Side-chain edits in a minibinder against Mesotoga PilT

The binder covers a largely helical surface of the twitching motility protein PilT from Mesotoga, where nonpolar side chains lie among charged ones. All structures and binding outcomes here are computed predictions, and none comes from an assay.

Target sequence, possibly a single domain: MFVLDNTVLANFAAIDRINTLESILSNRAVIPFHVVHEFHNSGKFSGMVLSIPFVQIVDRDLELFENSITSLGFSGLGKGELSCIFIVSVAELADAILTDDNLARKYCEKYNIEFHVSTCLLLVSKGDCFPSKMPRPFYQI

Starting binder, 88 residues: PGRVEDDRYEVNPVRFALQKAQRLAADHPQFDGDIRDLEGEFAEIEDVFREVEVEGDEPNPPLDQKLMVLMNKLILDIAEVEDAVRAA

Folding the sequences together gives this model.
């Protein structure tokens, strides 16, 4: 089960390929409500229907989590990124994060959270790469 | 070899995907124009990647996003050409 960050949604929307993203992820992904809200409020995508299920986080729980993340030195993550990390690490509703954001990736690397970038997702889906967990070693080959 | 956490190394898998498409279309000259178009997309990716390298480790979110958008587009365009070649 994956959780989507707004960076991945926005990057696929920029090339008019949201339907392709949803087809690849069918039944294997969730989107945090903060990510959906941010995506729709961009003005470009306000009418776009997303088929991936939404997950709502209680605002108080996210605020407490943000405080703990900031005290660890990661004060720069947006609410979308914080929601994704919360869903994997606290709520345990997903196993991995799909994100193209460099700070979110650094957090995942430090705290051993599985993450994947959009290019790796696409390459695996077209059959050009089949790593067991999409780890970083394929960048060295 | 010590830059496995750097976005710059993601370009190599996209290069390999392009090379696979080139090999698949090698005996199908009706797709030579499509392959040249893919090569042009990859050249733009290489130019953007060099600009990322000049900035070093300092983040540039608009440039990083441009690189990811271009790579995602090329991967999908490669898949479309490969599907057309297999159908021919």
């Amino acid at each position: 089960m994956f959780v989507l960050d707004n960076t991945v949604l926005a990057n696929f929307a920029a090339i008019d390929r949201i339907n392709t993203l949803e087809s690849i992820l069918s039944n294997r992904a969730v989107i945090p409500f903060h990510v959906v809200h941010e995506f729709h409020n961009s003005g470009k995508f306000s009418g776009m229907v997303l088929s991936i299920p939404f997950v709502q986080i209680v605002d108080r729980d996210l605020e407490l989590f943000e405080n703990s993340i900031t005290s660890l030195g990661f004060s720069g993550l947006g609410k979308g990124e914080l929601s994704c990390i919360f869903i994997v690490s606290v709520a345990e509703l997903a196993d991995a994060i799909l994100t193209d954001d460099n700070l979110a990736r650094k957090y995942c690397e430090k705290y051993n959270i599985e993450f994947h970038v959009s290019t790796c997702l696409l390459l695996v889906s077209k059959g050009d790469c089949f790593p067991s967990k999409m780890p970083r070693p394929f960048y060295q080959i | 070899p010590g830059r496995v956490e750097d976005d710059r190394y993601e370009v190599n898998p996209v290069r390999f995907a392009l090379q696979k498409a080139q090999r698949l279309a090698a005996d199908h000259p009706q797709f030579d124009g499509d392959i040249r178009d893919l090569e042009g997309e990859f050249a733009e990716i290489e130019d953007v990647f060099r600009e990322v390298e000049v900035e070093g480790d300092e983040p540039n979110p608009p440039l990083d996003q441009k690189l990811m958008v271009l790579m995602n587009k090329l991967i999908l365009d490669i898949a479309e050409v490969e599907d057309a070649v297999r159908a021919a």

The binder meets the target through helices 1 and 3. Each variant carries a pair of binder edits and is compared with the template, the best design up to that point.

For the binder carrying p.Lys73Tyr/p.Leu76Gln, predicted association is disfavored relative to the template. In helix 3, Lys73 rests against target Ile15, and Leu76 against target Arg17 and Leu122. The variant cannot be placed reliably, but a polar amide may suit Leu76's nonpolar contact poorly.

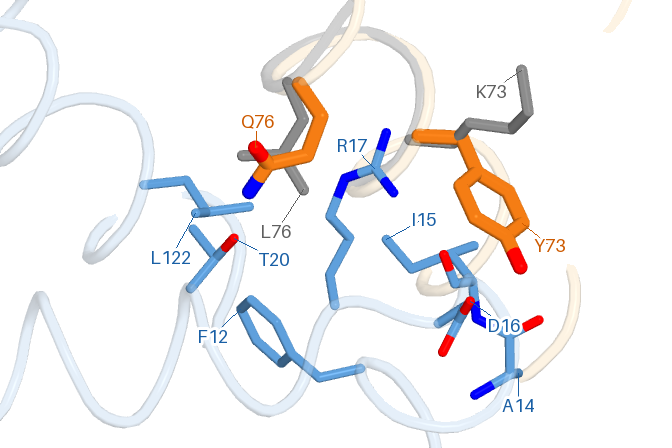
Binder p.Lys73Tyr/p.Leu76Gln overlaid on the template's pose near target Ile15, Arg17 and Leu122, with old side chains gray, new ones orange and target residues blue. Dashes in these pictures mark polar contacts in a single prediction; the description keeps to bonds found in a majority of the models.

With p.Val69Met/p.Asp77Pro, modelled binding suffers. Binder Val69 sits against target Asn11 and Ala14, while Asp77 grazes target Arg17. The new arrangement is uncertain; proline could distort helix 3, or methionine could crowd valine's site.

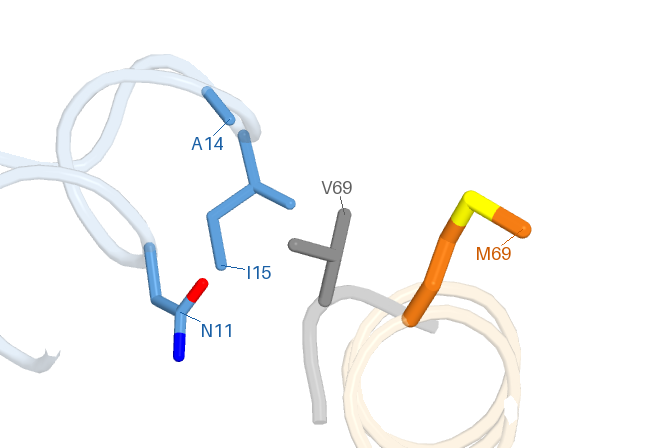
Binder p.Val69Met beside target Asn11, Ala14 and Ile15.

The predicted effect of p.Tyr9Leu/p.Ala17His is reduced target engagement. In helix 1, Tyr9 has no lasting contact and Ala17 skims target Leu123, Lys126 and Asp128. No dependable complex emerges, and these marginal contacts do not explain the decline.

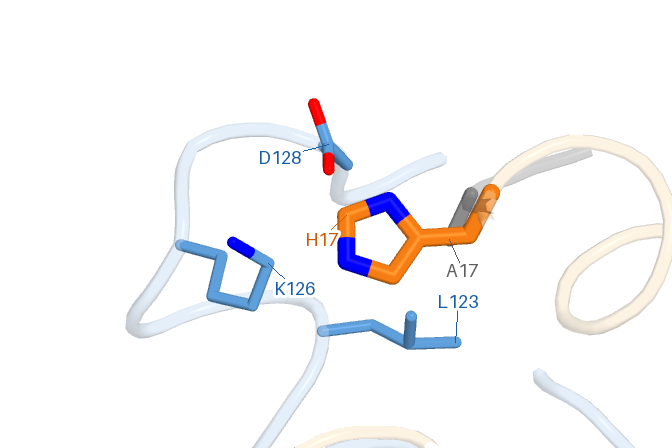
Binder p.Ala17His beside target Leu123, Lys126 and Asp128.

The model suggests that p.Gln65Leu/p.Ile78Tyr lowers affinity. Leucine cannot reproduce Gln65's hydrogen bond to target Asn11, and tyrosine adds bulk where Ile78 only brushes target Lys126. With the binding geometry unresolved, either edit could be responsible.

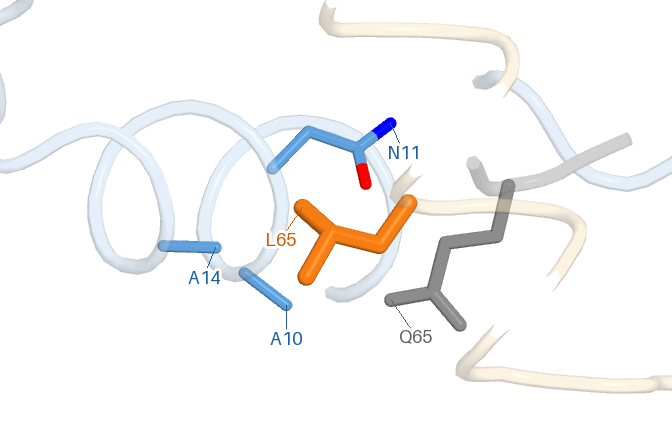
Binder p.Gln65Leu beside target Ala10, Asn11 and Ala14.

For p.Gln19Arg/p.Val54Ala, computed association is on par with the template. Neither position, in helices 1 and 2 respectively, holds a consistent target contact before or after, which probably explains the tolerance.

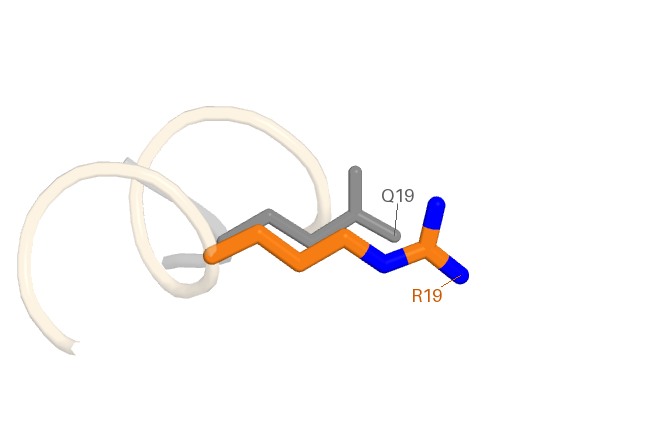
Binder p.Gln19Arg, with no target residue close enough to draw.

With p.Asp6Trp/p.Glu80Gln, predicted binding weakens. Binder Asp6 only just reaches target Arg136, whereas Glu80 forms a salt bridge with target Arg17. The variant's placement is unclear, so the bulky indole and the neutral amide both remain possible causes.

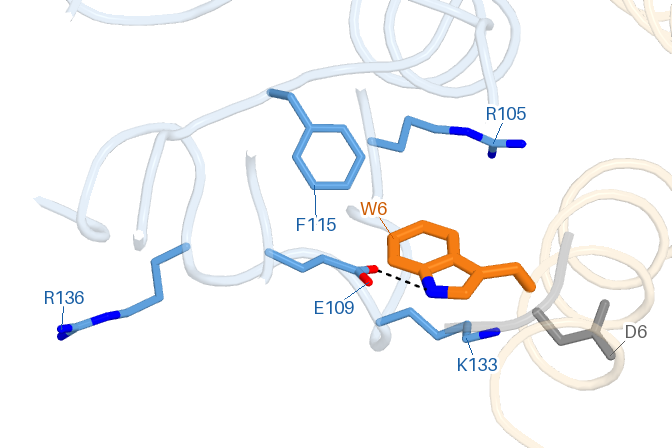
Binder p.Asp6Trp near target Arg105, Glu109 and Arg136.

The computed effect of p.Gln65Met/p.Leu76Thr is poorer engagement. The edits replace Gln65's hydrogen-bonding amide at target Asn11 and shorten the side chain meeting target Arg17 and Leu122. Although no reliable structure results, another decline with a polar residue at 76 suggests that this position prefers a nonpolar one.

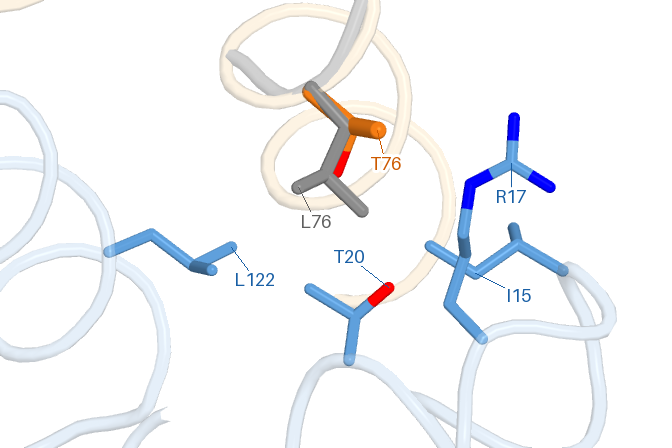
Binder p.Leu76Thr overlaid on the template's pose near target Arg17 and Leu122.

The model puts affinity with p.Asp77Val/p.Glu80Gln far below the template's. Both edits remove negative charge near target Arg17, which Asp77 grazes and Glu80 pairs with. The complex is poorly defined, but leaving that arginine without a nearby acid may account for the large drop.

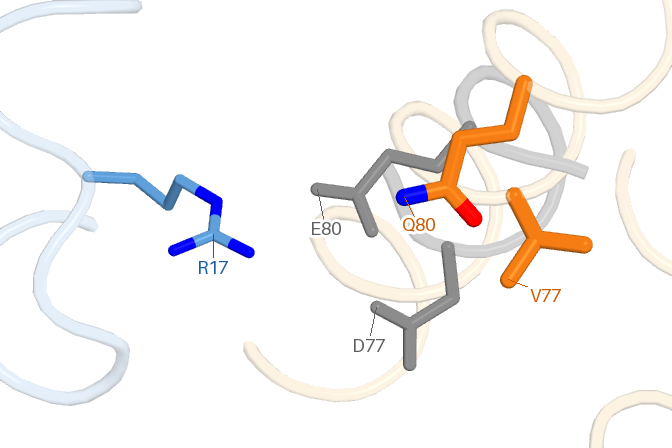
Binder p.Asp77Val/p.Glu80Gln overlaid on the template's pose beside target Arg17.

For p.Val4Met/p.Tyr9Phe, predicted association matches the template. Binder Val4's faint contact with target Tyr139 lapses, and Phe9, like tyrosine, has no regular partner. Binder Gln65 also loses its hydrogen bond to target Asn11, so that bond appears dispensable.

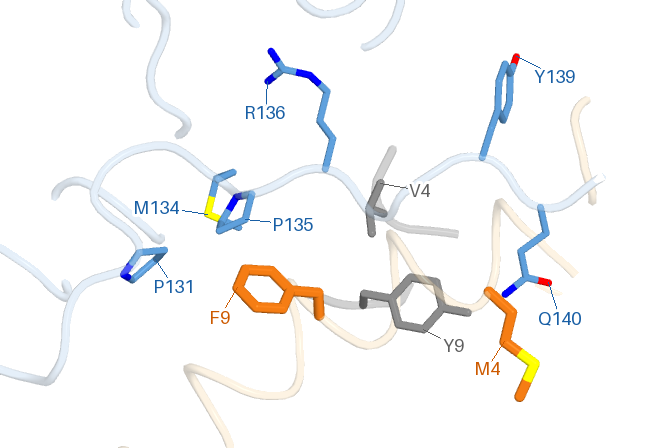
Binder p.Val4Met/p.Tyr9Phe near target Met134, Arg136 and Tyr139.

With p.Tyr9Gly/p.Met68Ala, computed binding suffers. Binder Met68 lies against target Asp100 and Thr119, a reach that alanine probably lacks. Glycine could also loosen helix 1, although Tyr9 has no stable target contact. The variant's position is too uncertain to separate these explanations.

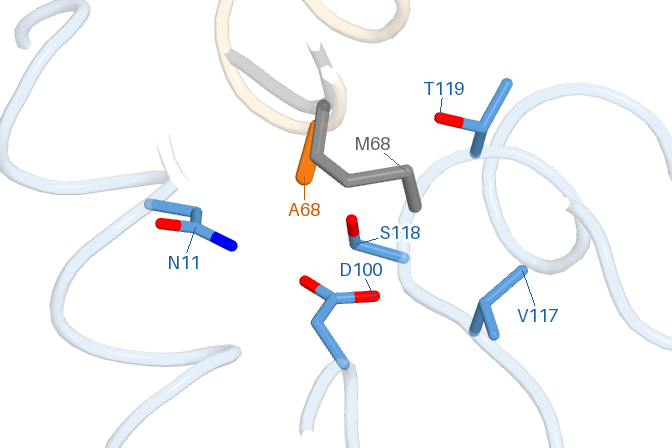
Binder p.Met68Ala near target Asp100, Ser118 and Thr119.

The modelled effect of p.Val4His/p.Met71Asn is reduced engagement. Binder Val4 is peripheral, skimming target Tyr139, while Met71 rests on target Thr119. No trustworthy arrangement is found, but short, polar asparagine may cover that threonine poorly.

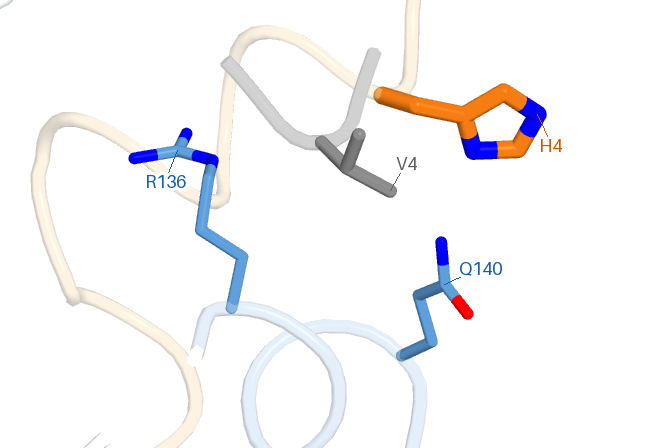
Binder p.Val4His overlaid on the template's pose near target Arg136 and Gln140.

The model suggests that p.Glu5Lys/p.Phe16Tyr leaves affinity lower than before. Binder Glu5 has a backbone hydrogen bond with target Arg136, and Phe16 has no persistent contact. Such a bond needs no particular side chain, but lysine might repel the arginine; the variant's geometry is too doubtful to tell.

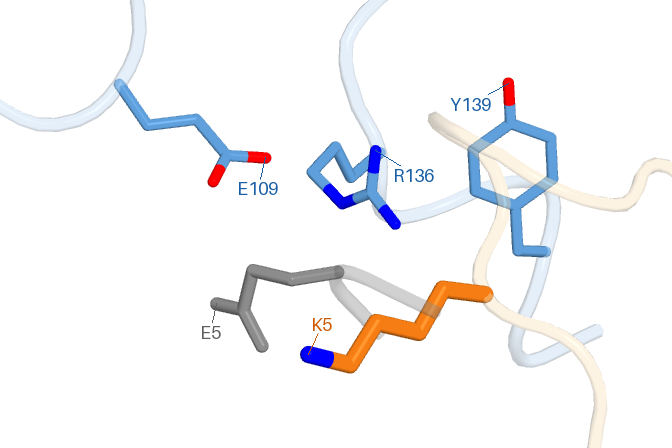
Binder p.Glu5Lys overlaid on the template's pose near target Glu109, Arg136 and Tyr139.

For p.Val4Thr/p.Asp77Ile, predicted association is disfavored. Binder Val4 and Asp77 only brush target Tyr139 and Arg17, respectively, and the new complex is unresolved. Proline, valine and isoleucine at 77 all accompany declines, perhaps because each removes the acid and none is a strong helix former.

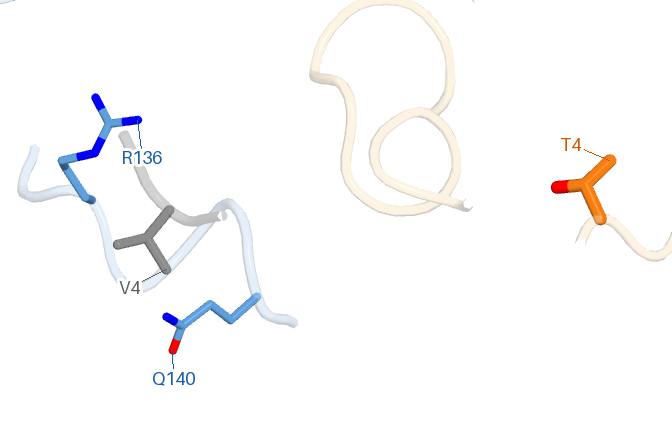
Binder p.Val4Thr overlaid on the template's pose near target Arg136 and Gln140.

With p.Asp7Trp/p.Glu82Trp, modelled binding is essentially unaffected. Binder Asp7's salt bridge with target Arg105 disappears, and Trp7 finds no replacement. Binder Glu82 pairs with target Lys126 but lies near the like-charged Asp128; Trp82 instead leans on target Asp128 and Cys129. The binder repositions, adding Met68 against target Ser118 and Ala79 against target Lys126, while Lys20 loses its bridge to target Asp128. Gains and losses may cancel.

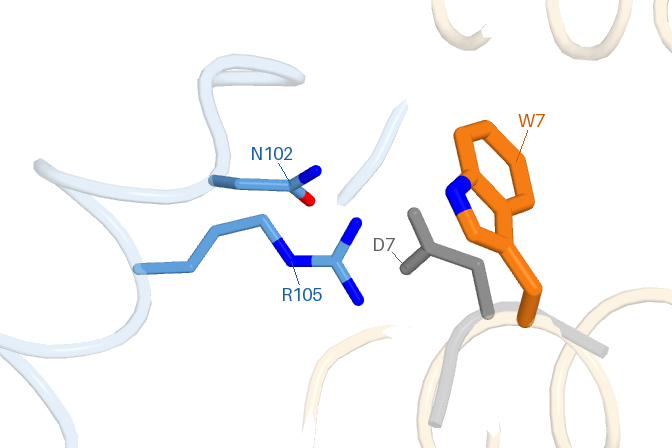
Binder p.Asp7Trp beside target Asn102 and Arg105.

The predicted effect of p.Glu5Leu/p.Ala17Leu is engagement comparable to the template. The backbone bond from position 5 to target Arg136 goes, while Leu17 settles against target Leu123, which alanine only skims. As the binder moves, Pro13 meets target Leu123, Leu76 meets target Thr20, and Asn72 hydrogen-bonds to target Thr119. Losing Ile75's contact with that threonine and Glu82's bridge to target Lys126 may offset these additions.

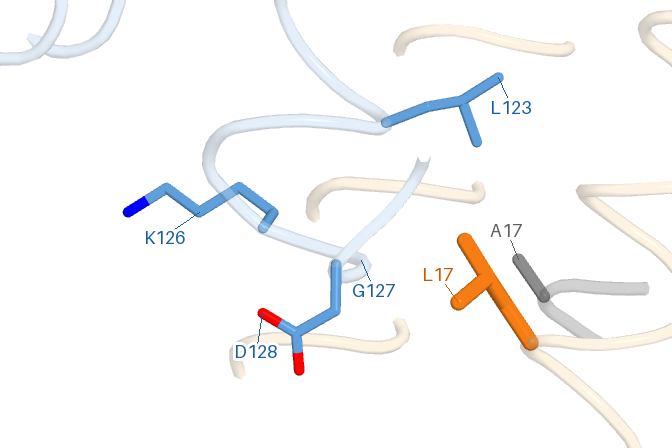
Binder p.Ala17Leu beside target Leu123, Lys126 and Asp128.

The model suggests that p.Val14Leu/p.Met71Lys lowers affinity. Binder Val14 has no regular target contact, whereas lysine introduces charge where Met71 covers target Thr119. Placement is unreliable, but together with the asparagine variant this points to a nonpolar preference at 71.

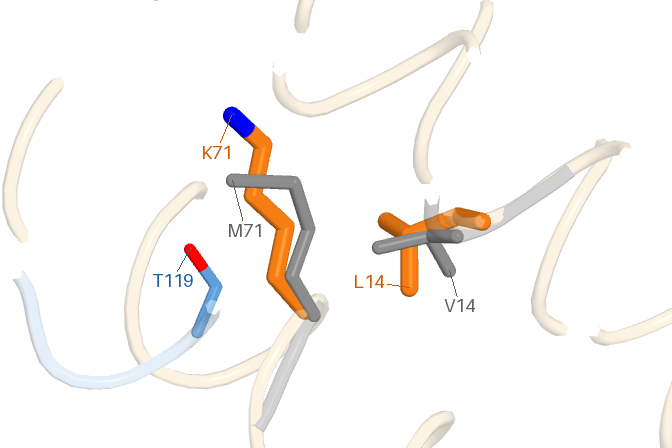
Binder p.Val14Leu/p.Met71Lys overlaid on the template's pose near target Thr119.

For p.Pro13Val/p.Glu80Gln, computed association is level with the template. Binder Val13 nestles against target Leu123 and Met134, where proline only grazes the leucine, and Gln80 gives up the bridge to target Arg17. The binder resettles, with Met68 reaching target Ser118, Ala79 reaching target Lys126, and Gln65 releasing target Asn11. The Glu80 bridge thus seems expendable here, with Asp77 retained and new nonpolar contacts possibly compensating.

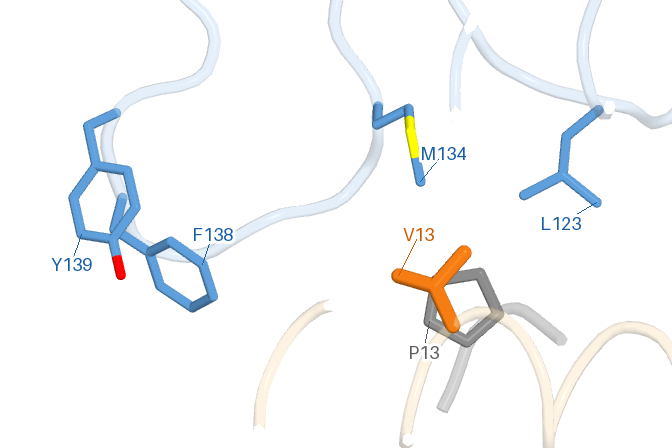
Binder p.Pro13Val near target Leu123, Met134 and Tyr139.

With p.Asp7Leu/p.Glu10Asp, predicted binding improves greatly, and this variant becomes the template. Previously both acids pair with target Arg105; now the shorter Asp10 keeps its bridge and Leu7 has no lasting partner. The binder shifts so that Asp6 lies against target Arg105 and forms a salt bridge with target Lys106, to which binder Pro1 also makes a backbone hydrogen bond. This closer seating of helix 1 may explain the gain, although neither edit is isolated.

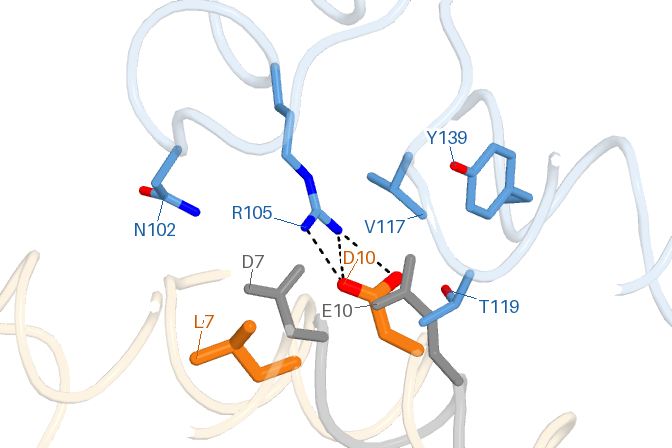
Binder p.Asp7Leu/p.Glu10Asp near target Asn102, Arg105 and Tyr139.

The computed effect of p.Asp6Phe/p.Asn72Ile is much stronger engagement than the new template, and both edits are kept. Binder Asp6 hydrogen-bonds to target Asn102 and pairs with Lys106, but sits near the like-charged Glu109. Phe6 gives up those interactions, retains the backbone bond to target Arg105, and lies across Arg105, Lys106 and Glu109, whose aliphatic stretches can support a ring. Since tryptophan at 6 accompanies a decline on the earlier template, ring size or context may matter.

In helix 3, Asn72 hydrogen-bonds to target Ser118 and the Thr119 backbone and touches Leu122. Ile72 instead fits among target Asn11, Phe12, Ile15, Ser118 and Leu122, a largely nonpolar pocket. Binder Asp64 regains a hydrogen bond to target Asn102, while Pro1 loses its bond to target Lys106 and Met68 its contact with target Val117. Better nonpolar burial and relief of repulsion plausibly contribute, though the share of each edit is unknown.

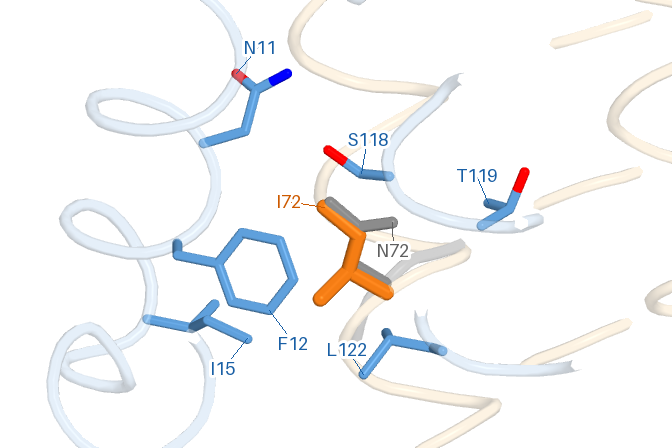
Binder p.Asn72Ile among target Asn11, Phe12, Ile15, Ser118 and Leu122.

The best design carries p.Asp6Phe/p.Asp7Leu/p.Glu10Asp/p.Asn72Ile, with a confidently modelled interface and predicted binding far above the starting design's.

Final binder: PGRVEFLRYDVNPVRFALQKAQRLAADHPQFDGDIRDLEGEFAEIEDVFREVEVEGDEPNPPLDQKLMVLMIKLILDIAEVEDAVRAA

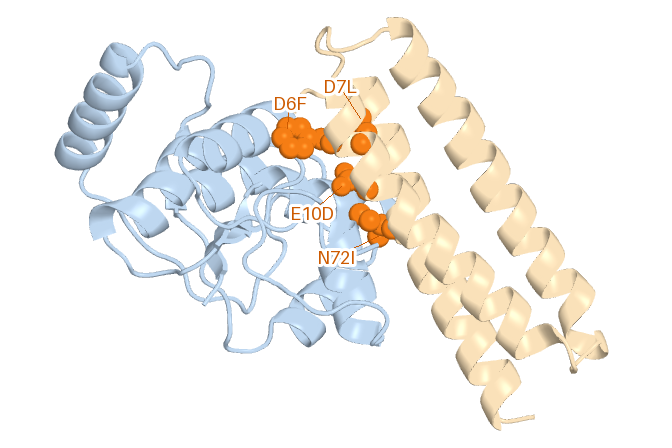
The whole final complex, with the target pale blue, the binder pale orange and side chains differing from the start as orange spheres.

The predictions favor a nonpolar face on binder helix 3: Ile72 in the pocket formed by target Phe12, Ile15 and Leu122, flanked by Met68, Val69, Met71, Ile75 and Leu76, which cover target Asp100, Ala14, Thr119, Leu122 and Leu123. On helix 1, they favor Phe6 across target Arg105, Lys106 and Glu109, together with Leu7 and an aspartate at 10 to pair with Arg105. Binder Asp64 and Gln65 supply hydrogen bonds, and Lys20, Glu80 and Glu82 supply salt bridges, although most of these polar links can be traded for other contacts without predicted cost.

The predictions disfavor polar residues at binder positions 71 and 76, truncation of Met68, and proline or branched nonpolar residues at 77, especially when Glu80 also loses its charge beside target Arg17. Because every edit comes paired with another, these preferences remain inferences.